Engineer: A tyrosine on a β-strand of YaeQ, from Spongiibacter, faces a helix of this 65-residue minibinder.

The target is: MALTATVFKASLDISDLRRHHYQHYAFTIARHPSETDERMMLRLLAFALFAHQDLEFTRGISDTDEPDLWLKAPSGEIELWVELGNPSSKRLRRARSLASKIMVVSYGGRTAEQWWLENERELRGFKSLSLIEIAQTESQALAEMAQRNMRLQFTLDEDSIWVSDQNTSLEIQAQLRLGDWAI

The starting binder is: MEIDEDEISVEELPGYTRIDEVEDNDDLSPAEALIKEILRLLSDGNKDASKPIEKLIKKLKEILQ

Predicted structure:
């Protein structure tokens, strides 16, 4: 039986004051039936944080061997591996062997806090891993901005992430637990 | 198979996300890009967007110094 994805359209205007990156992107997004609005919107946030002409969404939730996004060099080597959620340490050890840098965007409130506590010691040993945590109230507020046709403006600086549409402006104060925000 | 415009079969396009358009701003100086984004936010009329606008203006002032 075929599962039906829901199609969304998103326009992102990204003003990344950290990198002087000022770009507009338009997407067609097939939200997988197993994917929540929260996860879909976090995929867009992750794209904005690391936007690059060669940054790609993968099959993500549909393929356990791929990250959620990656950036590949022309040689095919993976320069950046982006994980959404709370991946196992085994999965992150595999990503470490395959990619130069790993970024984890952790969310889920108490579940994400418990995941961090259980894995903190091992993850601090990774030299190429950065980890930010999005508070549950913030990721849920971001999810509420999901619409079939979205126009989003991202303003990123060293201290904050602002996401705005025609009706709402949301501040996300992501907690940096490991590494740094730069790719 | 029939798929309406709001749905995509997972068997055909599982987790699909396509970049439809990229606007290249390479011709703009940082100041020009900031002005463009400030004007875009102002034109949207979102009364709650004052903080991102303030941040863009602050960065613009830093560049012009």
């Amino acid at each position: 039986m075929a599962l039906t994805a829901t199609v969304f359209k998103a326009s992102l205007d990204i003003s990344d004051l950290r990198r002087h990156h000022y770009q507009h992107y338009a997407f067609t997004i097939a939200r997988h039936p197993s994917e929540t609005d929260e996860r879909m919107m976090l995929r867009l946030l992750a794209f904005a944080l690391f936007a690059h002409q060669d940054l790609e969404f993968t099959r993500g939730i549909s393929d356990t061997d791929e990250p959620d996004l990656w950036l590949k060099a022309p040689s095919g080597e993976i320069e950046l591996w982006v994980e959404l959620g709370n991946p196992s340490s085994k999965r992150l050890r595999r990503a470490r062997s395959l990619a130069s840098k790993i970024m984890v965007v952790s969310y889920g409130g108490r579940t994400a806090e418990q995941w961090w506590l259980e894995n903190e010691r091992e993850l601090r040993g990774f030299k190429s891993l950065s980890l930010i945590e999005i508070a549950q109230t913030e990721s849920q507020a971001l999810a509420e901005m999901a619409q079939r046709n979205m126009r989003l403006q991202f303003t990123l600086d060293e201290d904050s992430i602002w996401v705005s549409d025609q009706n709402t402006s949301l501040e996300i104060q992501a907690q940096l637990r490991l590494g740094d925000w730069a790719i | 198979m029939e798929i309406d415009e709001d749905e995509i079969s997972v068997e055909e396009l599982p987790g699909y996300t396509r970049i439809d358009e990229v606007e290249d701003n390479d011709d703009l100086s940082p100041a020009e890009a900031l002005i463009k984004e400030i004007l875009r936010l102002l034109s949207d009329g979102n009364k709650d967007a004052s903080k991102p606008i303030e941040k863009l203006i602050k960065k613009l002032k830093e560049i012009l110094q």

How do they meet?

Analyst: The binder's strands pair with target strands, while its helices lie over target Tyr22, Asp13 and Trp162. Every structure and outcome here is a prediction, with nothing made or measured in a lab.

Engineer: What does I8M/L34F/R40K/A49L do?

Analyst: It underperforms the starting design in silico. Originally, binder Ile8 pairs with target Ala5, Leu34 rests on target Tyr22, Arg40 forms a salt bridge with target Asp13, and Ala49 grazes target Ser164 and Ser169. The variant cannot be placed reliably, and no single mutation can be blamed. The start remains the incumbent, our best design so far.

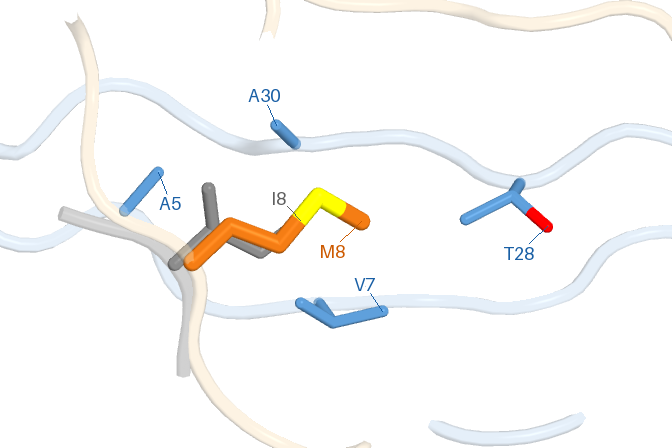
I8M near target Ala5, Val7, Thr28 and Ala30, with the old side chain gray, the new one orange and the target blue. In every panel, a dashed line is a polar contact in that particular model; the text goes by what most predictions agree on, which may be fewer bonds.

Engineer: And L34R alone?

Analyst: That underperforms by a wide margin in silico, so leucine stays. Leu34, in the binder's first helix, lies against target Tyr22, and with arginine no trustworthy complex emerges. A long, charged side chain probably suits this snug, nonpolar contact poorly.

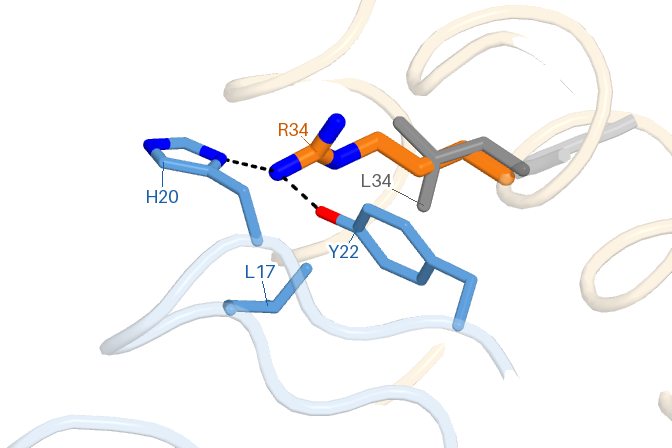
L34R beside target Leu17, His20 and Tyr22.

Engineer: What about D6G?

Analyst: It ties with the incumbent and is not kept. Binder Asp6, in a loop, makes a salt bridge to target Arg148. Glycine instead reaches that arginine through its backbone and preserves the backbone pairing with target Val7, so the charge seems dispensable.

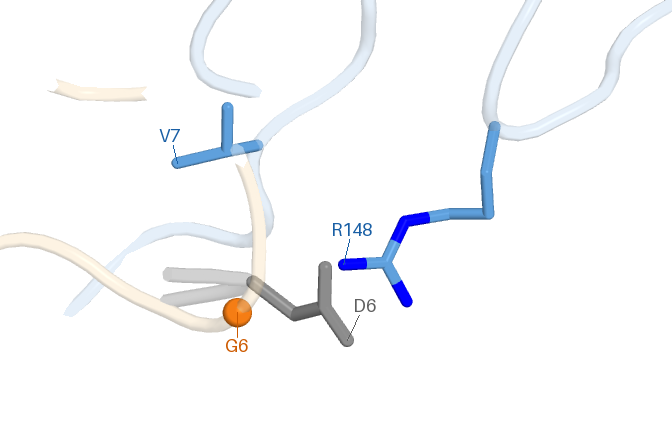
D6G with target Val7 and Arg148.

Engineer: How does T17N fare?

Analyst: About level, so threonine stays. Both residues touch target Phe57 from a binder loop, and asparagine adds hydrogen bonds to target Arg43 and the Ala30 backbone. Hydrogen bonds lost elsewhere, including binder Arg18 to target Thr28, may offset them.

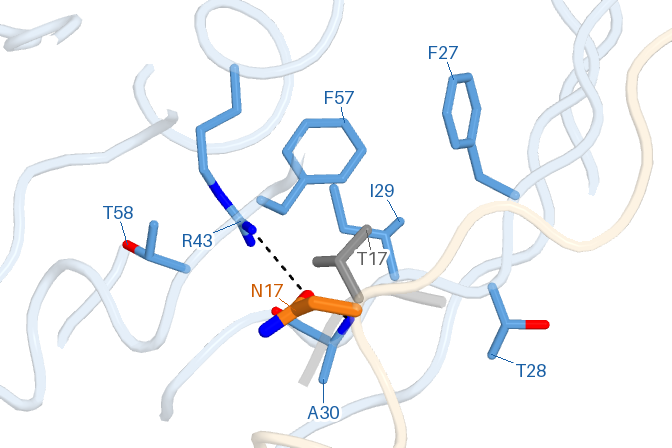
T17N among target Ala30, Arg43 and Phe57.

Engineer: What happens with K55N?

Analyst: In silico, this step underperforms and is dropped. Lys55, on the binder's second helix, lies along target Trp162 and forms a salt bridge with target Asp157. Asparagine leaves the binding mode uncertain, plausibly because it has neither the reach nor the charge for those roles.

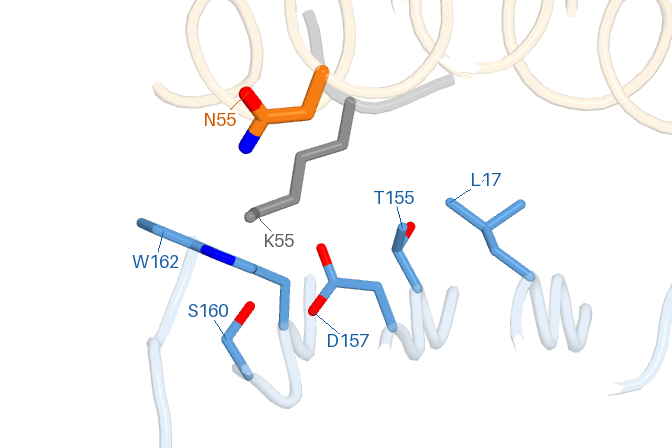
K55N, with the variant laid onto the earlier design's pose, near target Asp157 and Trp162.

Engineer: And N25L?

Analyst: There is no real change, and asparagine stays. Binder Asn25, in a loop, touches target Tyr22 and hydrogen-bonds to its backbone. Leucine also touches it and bonds through its own backbone, which looks like an even trade.

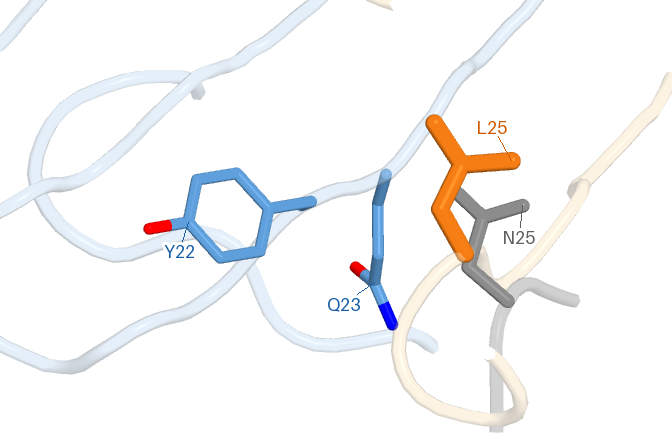
N25L next to target Tyr22 and Gln23.

Engineer: What does A33L give?

Analyst: It outperforms the incumbent in silico and replaces it. Binder Ala33, on the first helix, already touches target Tyr22. Leucine has the same partner but probably covers more of the ring, burying more nonpolar surface.

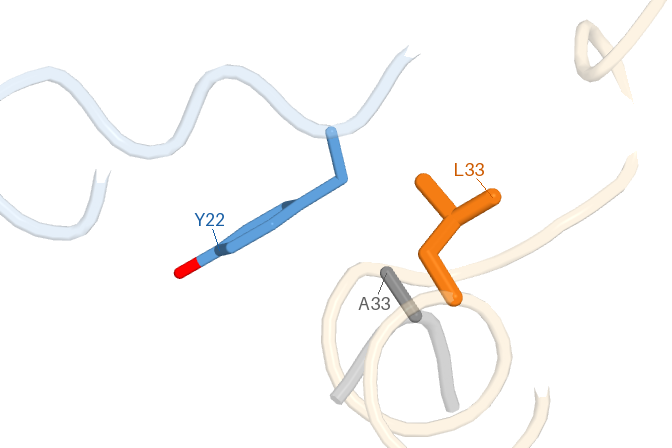
A33L against target Tyr22.

Engineer: How about E37M?

Analyst: This mutation outperforms by a large margin in silico and is carried forward. Binder Glu37, one helical turn further along, sits close to target Asp13, placing negative charge beside negative charge. Methionine instead settles against target Asp13, Tyr22 and Gln23. Relief of repulsion and new packing probably both contribute, though this step cannot separate them.

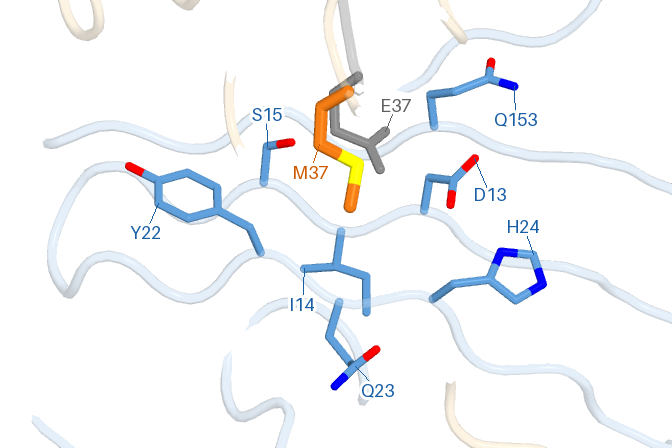
E37M among target Asp13, Tyr22 and Gln23.

Engineer: What comes of Y16W/R18L/D20M/D44M?

Analyst: Together they outperform the incumbent in silico, and all are kept. Binder Tyr16, in a loop, contacts target Ala30, His32 and Arg59. Tryptophan keeps the backbone pairing with Ala30 but lies against target Ile29, Met40, Arg43 and Phe57, and hydrogen-bonds to target Glu35.

On the binder's second strand, Arg18 sits near target Lys9, a like charge. Leucine removes that pairing and covers target Thr28, Ile29 and Ala30. Binder Asp20 hydrogen-bonds to target Thr28, whereas methionine reaches a largely aromatic patch of target Tyr25, Phe27, Phe47 and Gln53. On the first helix, binder Asp44 gives up its salt bridge with target Arg151, and methionine rests against Arg151 and target Asp165. Added nonpolar burial may explain the gain, but no one mutation can claim it.

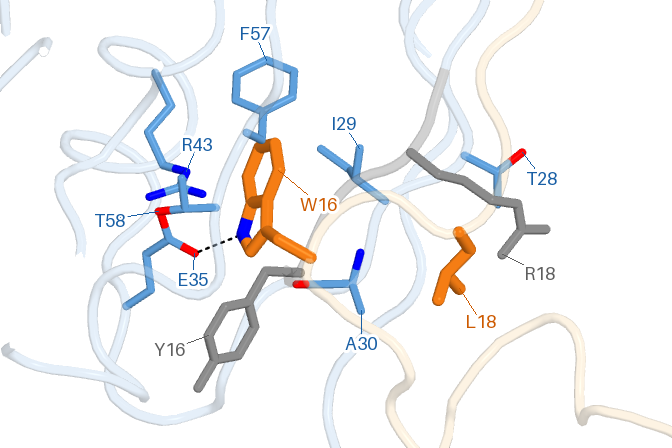
Y16W and R18L with target Thr28, Ile29, Ala30, Glu35, Arg43 and Phe57.

Engineer: What about D48K?

Analyst: The result is essentially unchanged, so aspartate stays. Either residue, in the loop between the binder's helices, only brushes target Asn167 and Ser169, which may be why reversing the charge matters little.

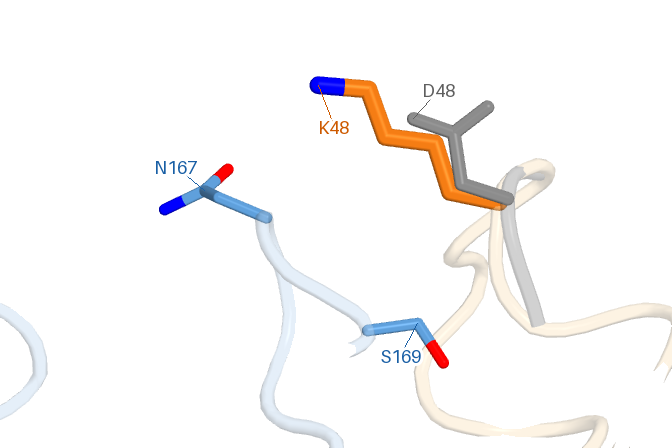
D48K near target Asn167 and Ser169.

Engineer: And D4I/I19N/N46R/L56V?

Analyst: The set underperforms in silico and is discarded. Binder position 4 has no lasting target contact either way. Binder Asn19 retains backbone pairing with target Thr28 but loses isoleucine's packing there. Binder Asn46 hydrogen-bonds to the backbone of target Asp165 and Thr168, while arginine shifts to target Gln166 and Asn167. Binder Leu56 rests on target Leu17 and Thr155, which the shorter valine scarcely reaches. Thinner packing is a plausible cause, but the effects are entangled.

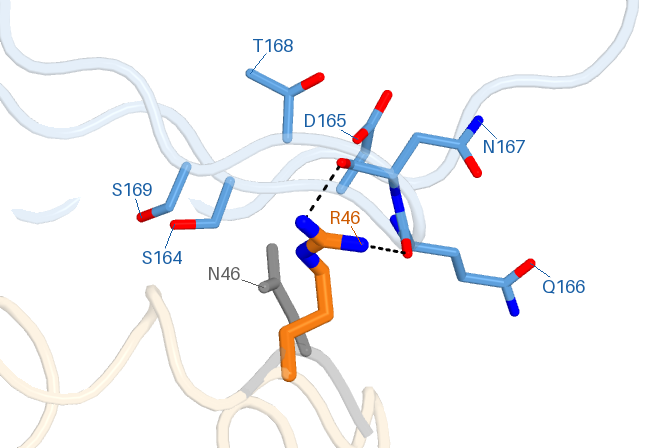
N46R beside the target stretch from Ser164 to Ser169.

Engineer: How does D6A/V10E/P14L/R40K do?

Analyst: It underperforms in silico, leaving the incumbent in place. Binder Val10 pairs with the backbone of target Leu3 and nestles among target Leu3, Thr4, His32 and Pro33. Glutamate keeps only side-chain contact with Leu3. Binder Ala6 loses the bridge to target Arg148, and its backbone partner shifts from target Val7 to Ala5. Binder Leu14 leans on target Arg59, which proline only skims, and binder Lys40 preserves the bridge to target Asp13. The disturbed strand pairing may be the cost, though no mutation is isolated.

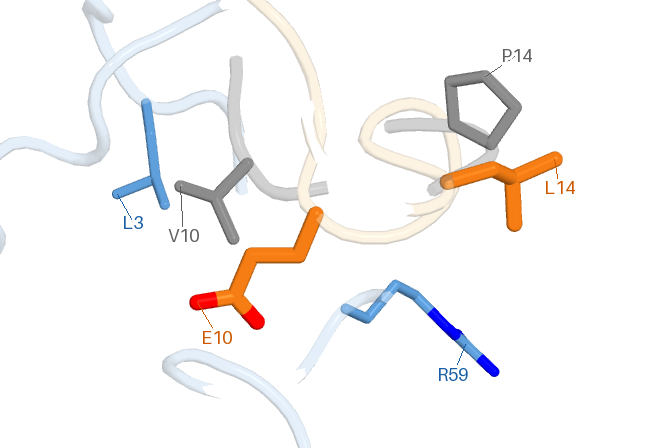
V10E and P14L near target Leu3 and Arg59, with the old binder laid onto the new pose.

Engineer: What does E5M change?

Analyst: The outcome is about the same, and glutamate stays. In this binder loop, both side chains make only glancing contact with target Val7, so methionine seems to have little to bury itself against.

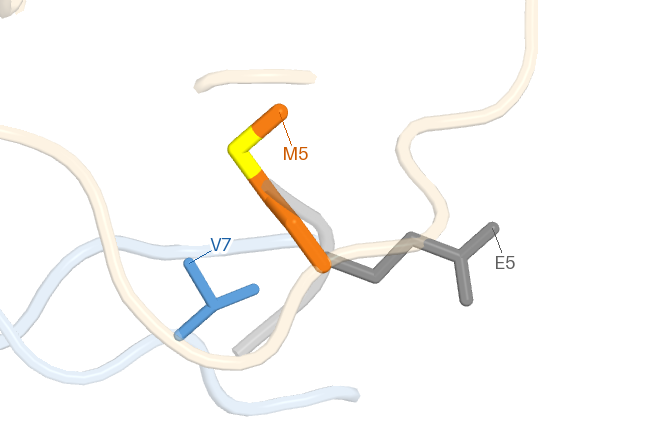
E5M near target Val7.

Engineer: And W16Y?

Analyst: It matches the incumbent, which keeps tryptophan. Tyrosine gives up contacts with target Ile29, Glu35, Met40, Arg43 and Phe57 and lies against target Ala30, His32, Arg59 and Ile61. Backbone pairing with Ala30 persists. Either ring apparently serves, suggesting that the earlier combined gain owes more to the mutations at binder positions 18, 20 and 44.

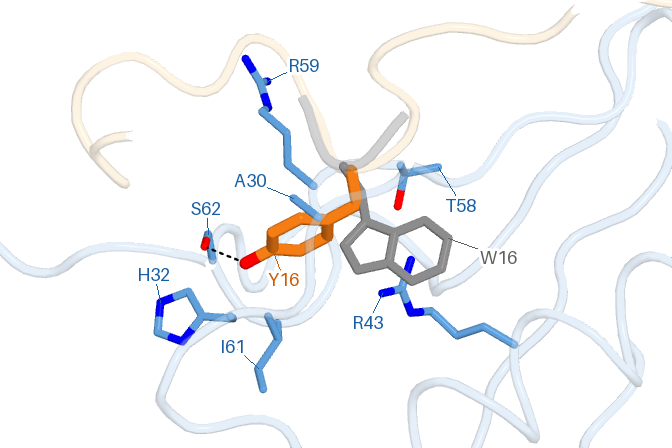
W16Y among target Ala30, His32, Arg43, Arg59 and Ile61.

Engineer: What about R40F?

Analyst: Phenylalanine underperforms in silico, so arginine stays. Binder Arg40, on the first helix, forms a salt bridge with target Asp13. The ring touches Asp13 and target Gln153 but cannot complement the charge, which probably costs more than the packing returns. Binder Trp16 also shifts, losing its hydrogen bond to target Glu35.

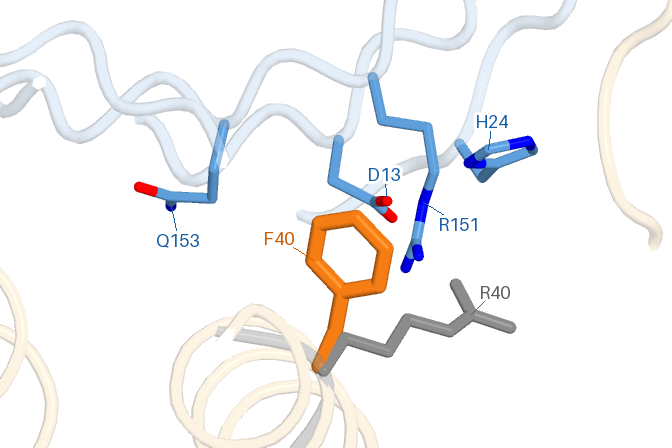
R40F beside target Asp13 and Gln153.

Engineer: Which design is best overall?

Analyst: The one carrying Y16W/R18L/D20M/A33L/E37M/D44M. It far outperforms the start in silico, and its interface is predicted with confidence.

Its sequence is: MEIDEDEISVEELPGWTLIMEVEDNDDLSPAELLIKMILRLLSMGNKDASKPIEKLIKKLKEILQ

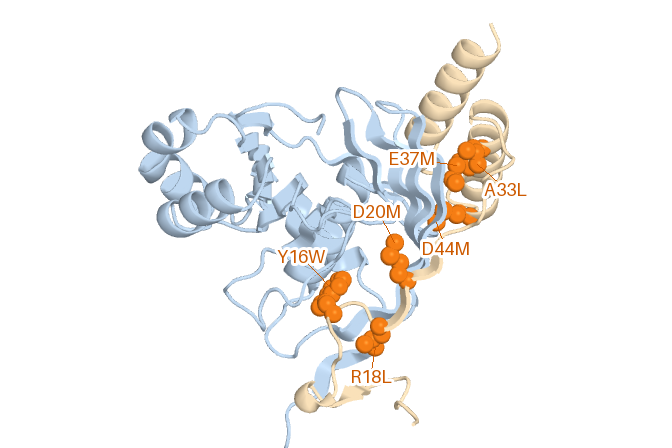
The final complex, with the target pale blue, the binder pale orange and side chains that differ from the start as orange spheres.

Engineer: So what does this target want?

Analyst: The predictions favor nonpolar cover for target Tyr22, from leucines at binder positions 33 and 34 and methionine at 37. They favor positive charges facing the target's aspartates: binder Arg40 at Asp13, and binder Lys55 at Asp157, its long chain running along target Trp162.

They also favor backbone pairing with target Leu3 to Val7 and His24 to Ala30, with either tryptophan or tyrosine at binder position 16. Nonpolar residues at binder positions 18, 20 and 44 are supported as a group, and binder Val10 and Leu56 look worth keeping, on evidence from combined steps only. Binder positions 5, 6, 17, 25 and 48 tolerate the single mutations tried.

The predictions argue against an acid at binder position 37, arginine at 34, and trading the positive charge at 40 or 55 for a neutral side chain.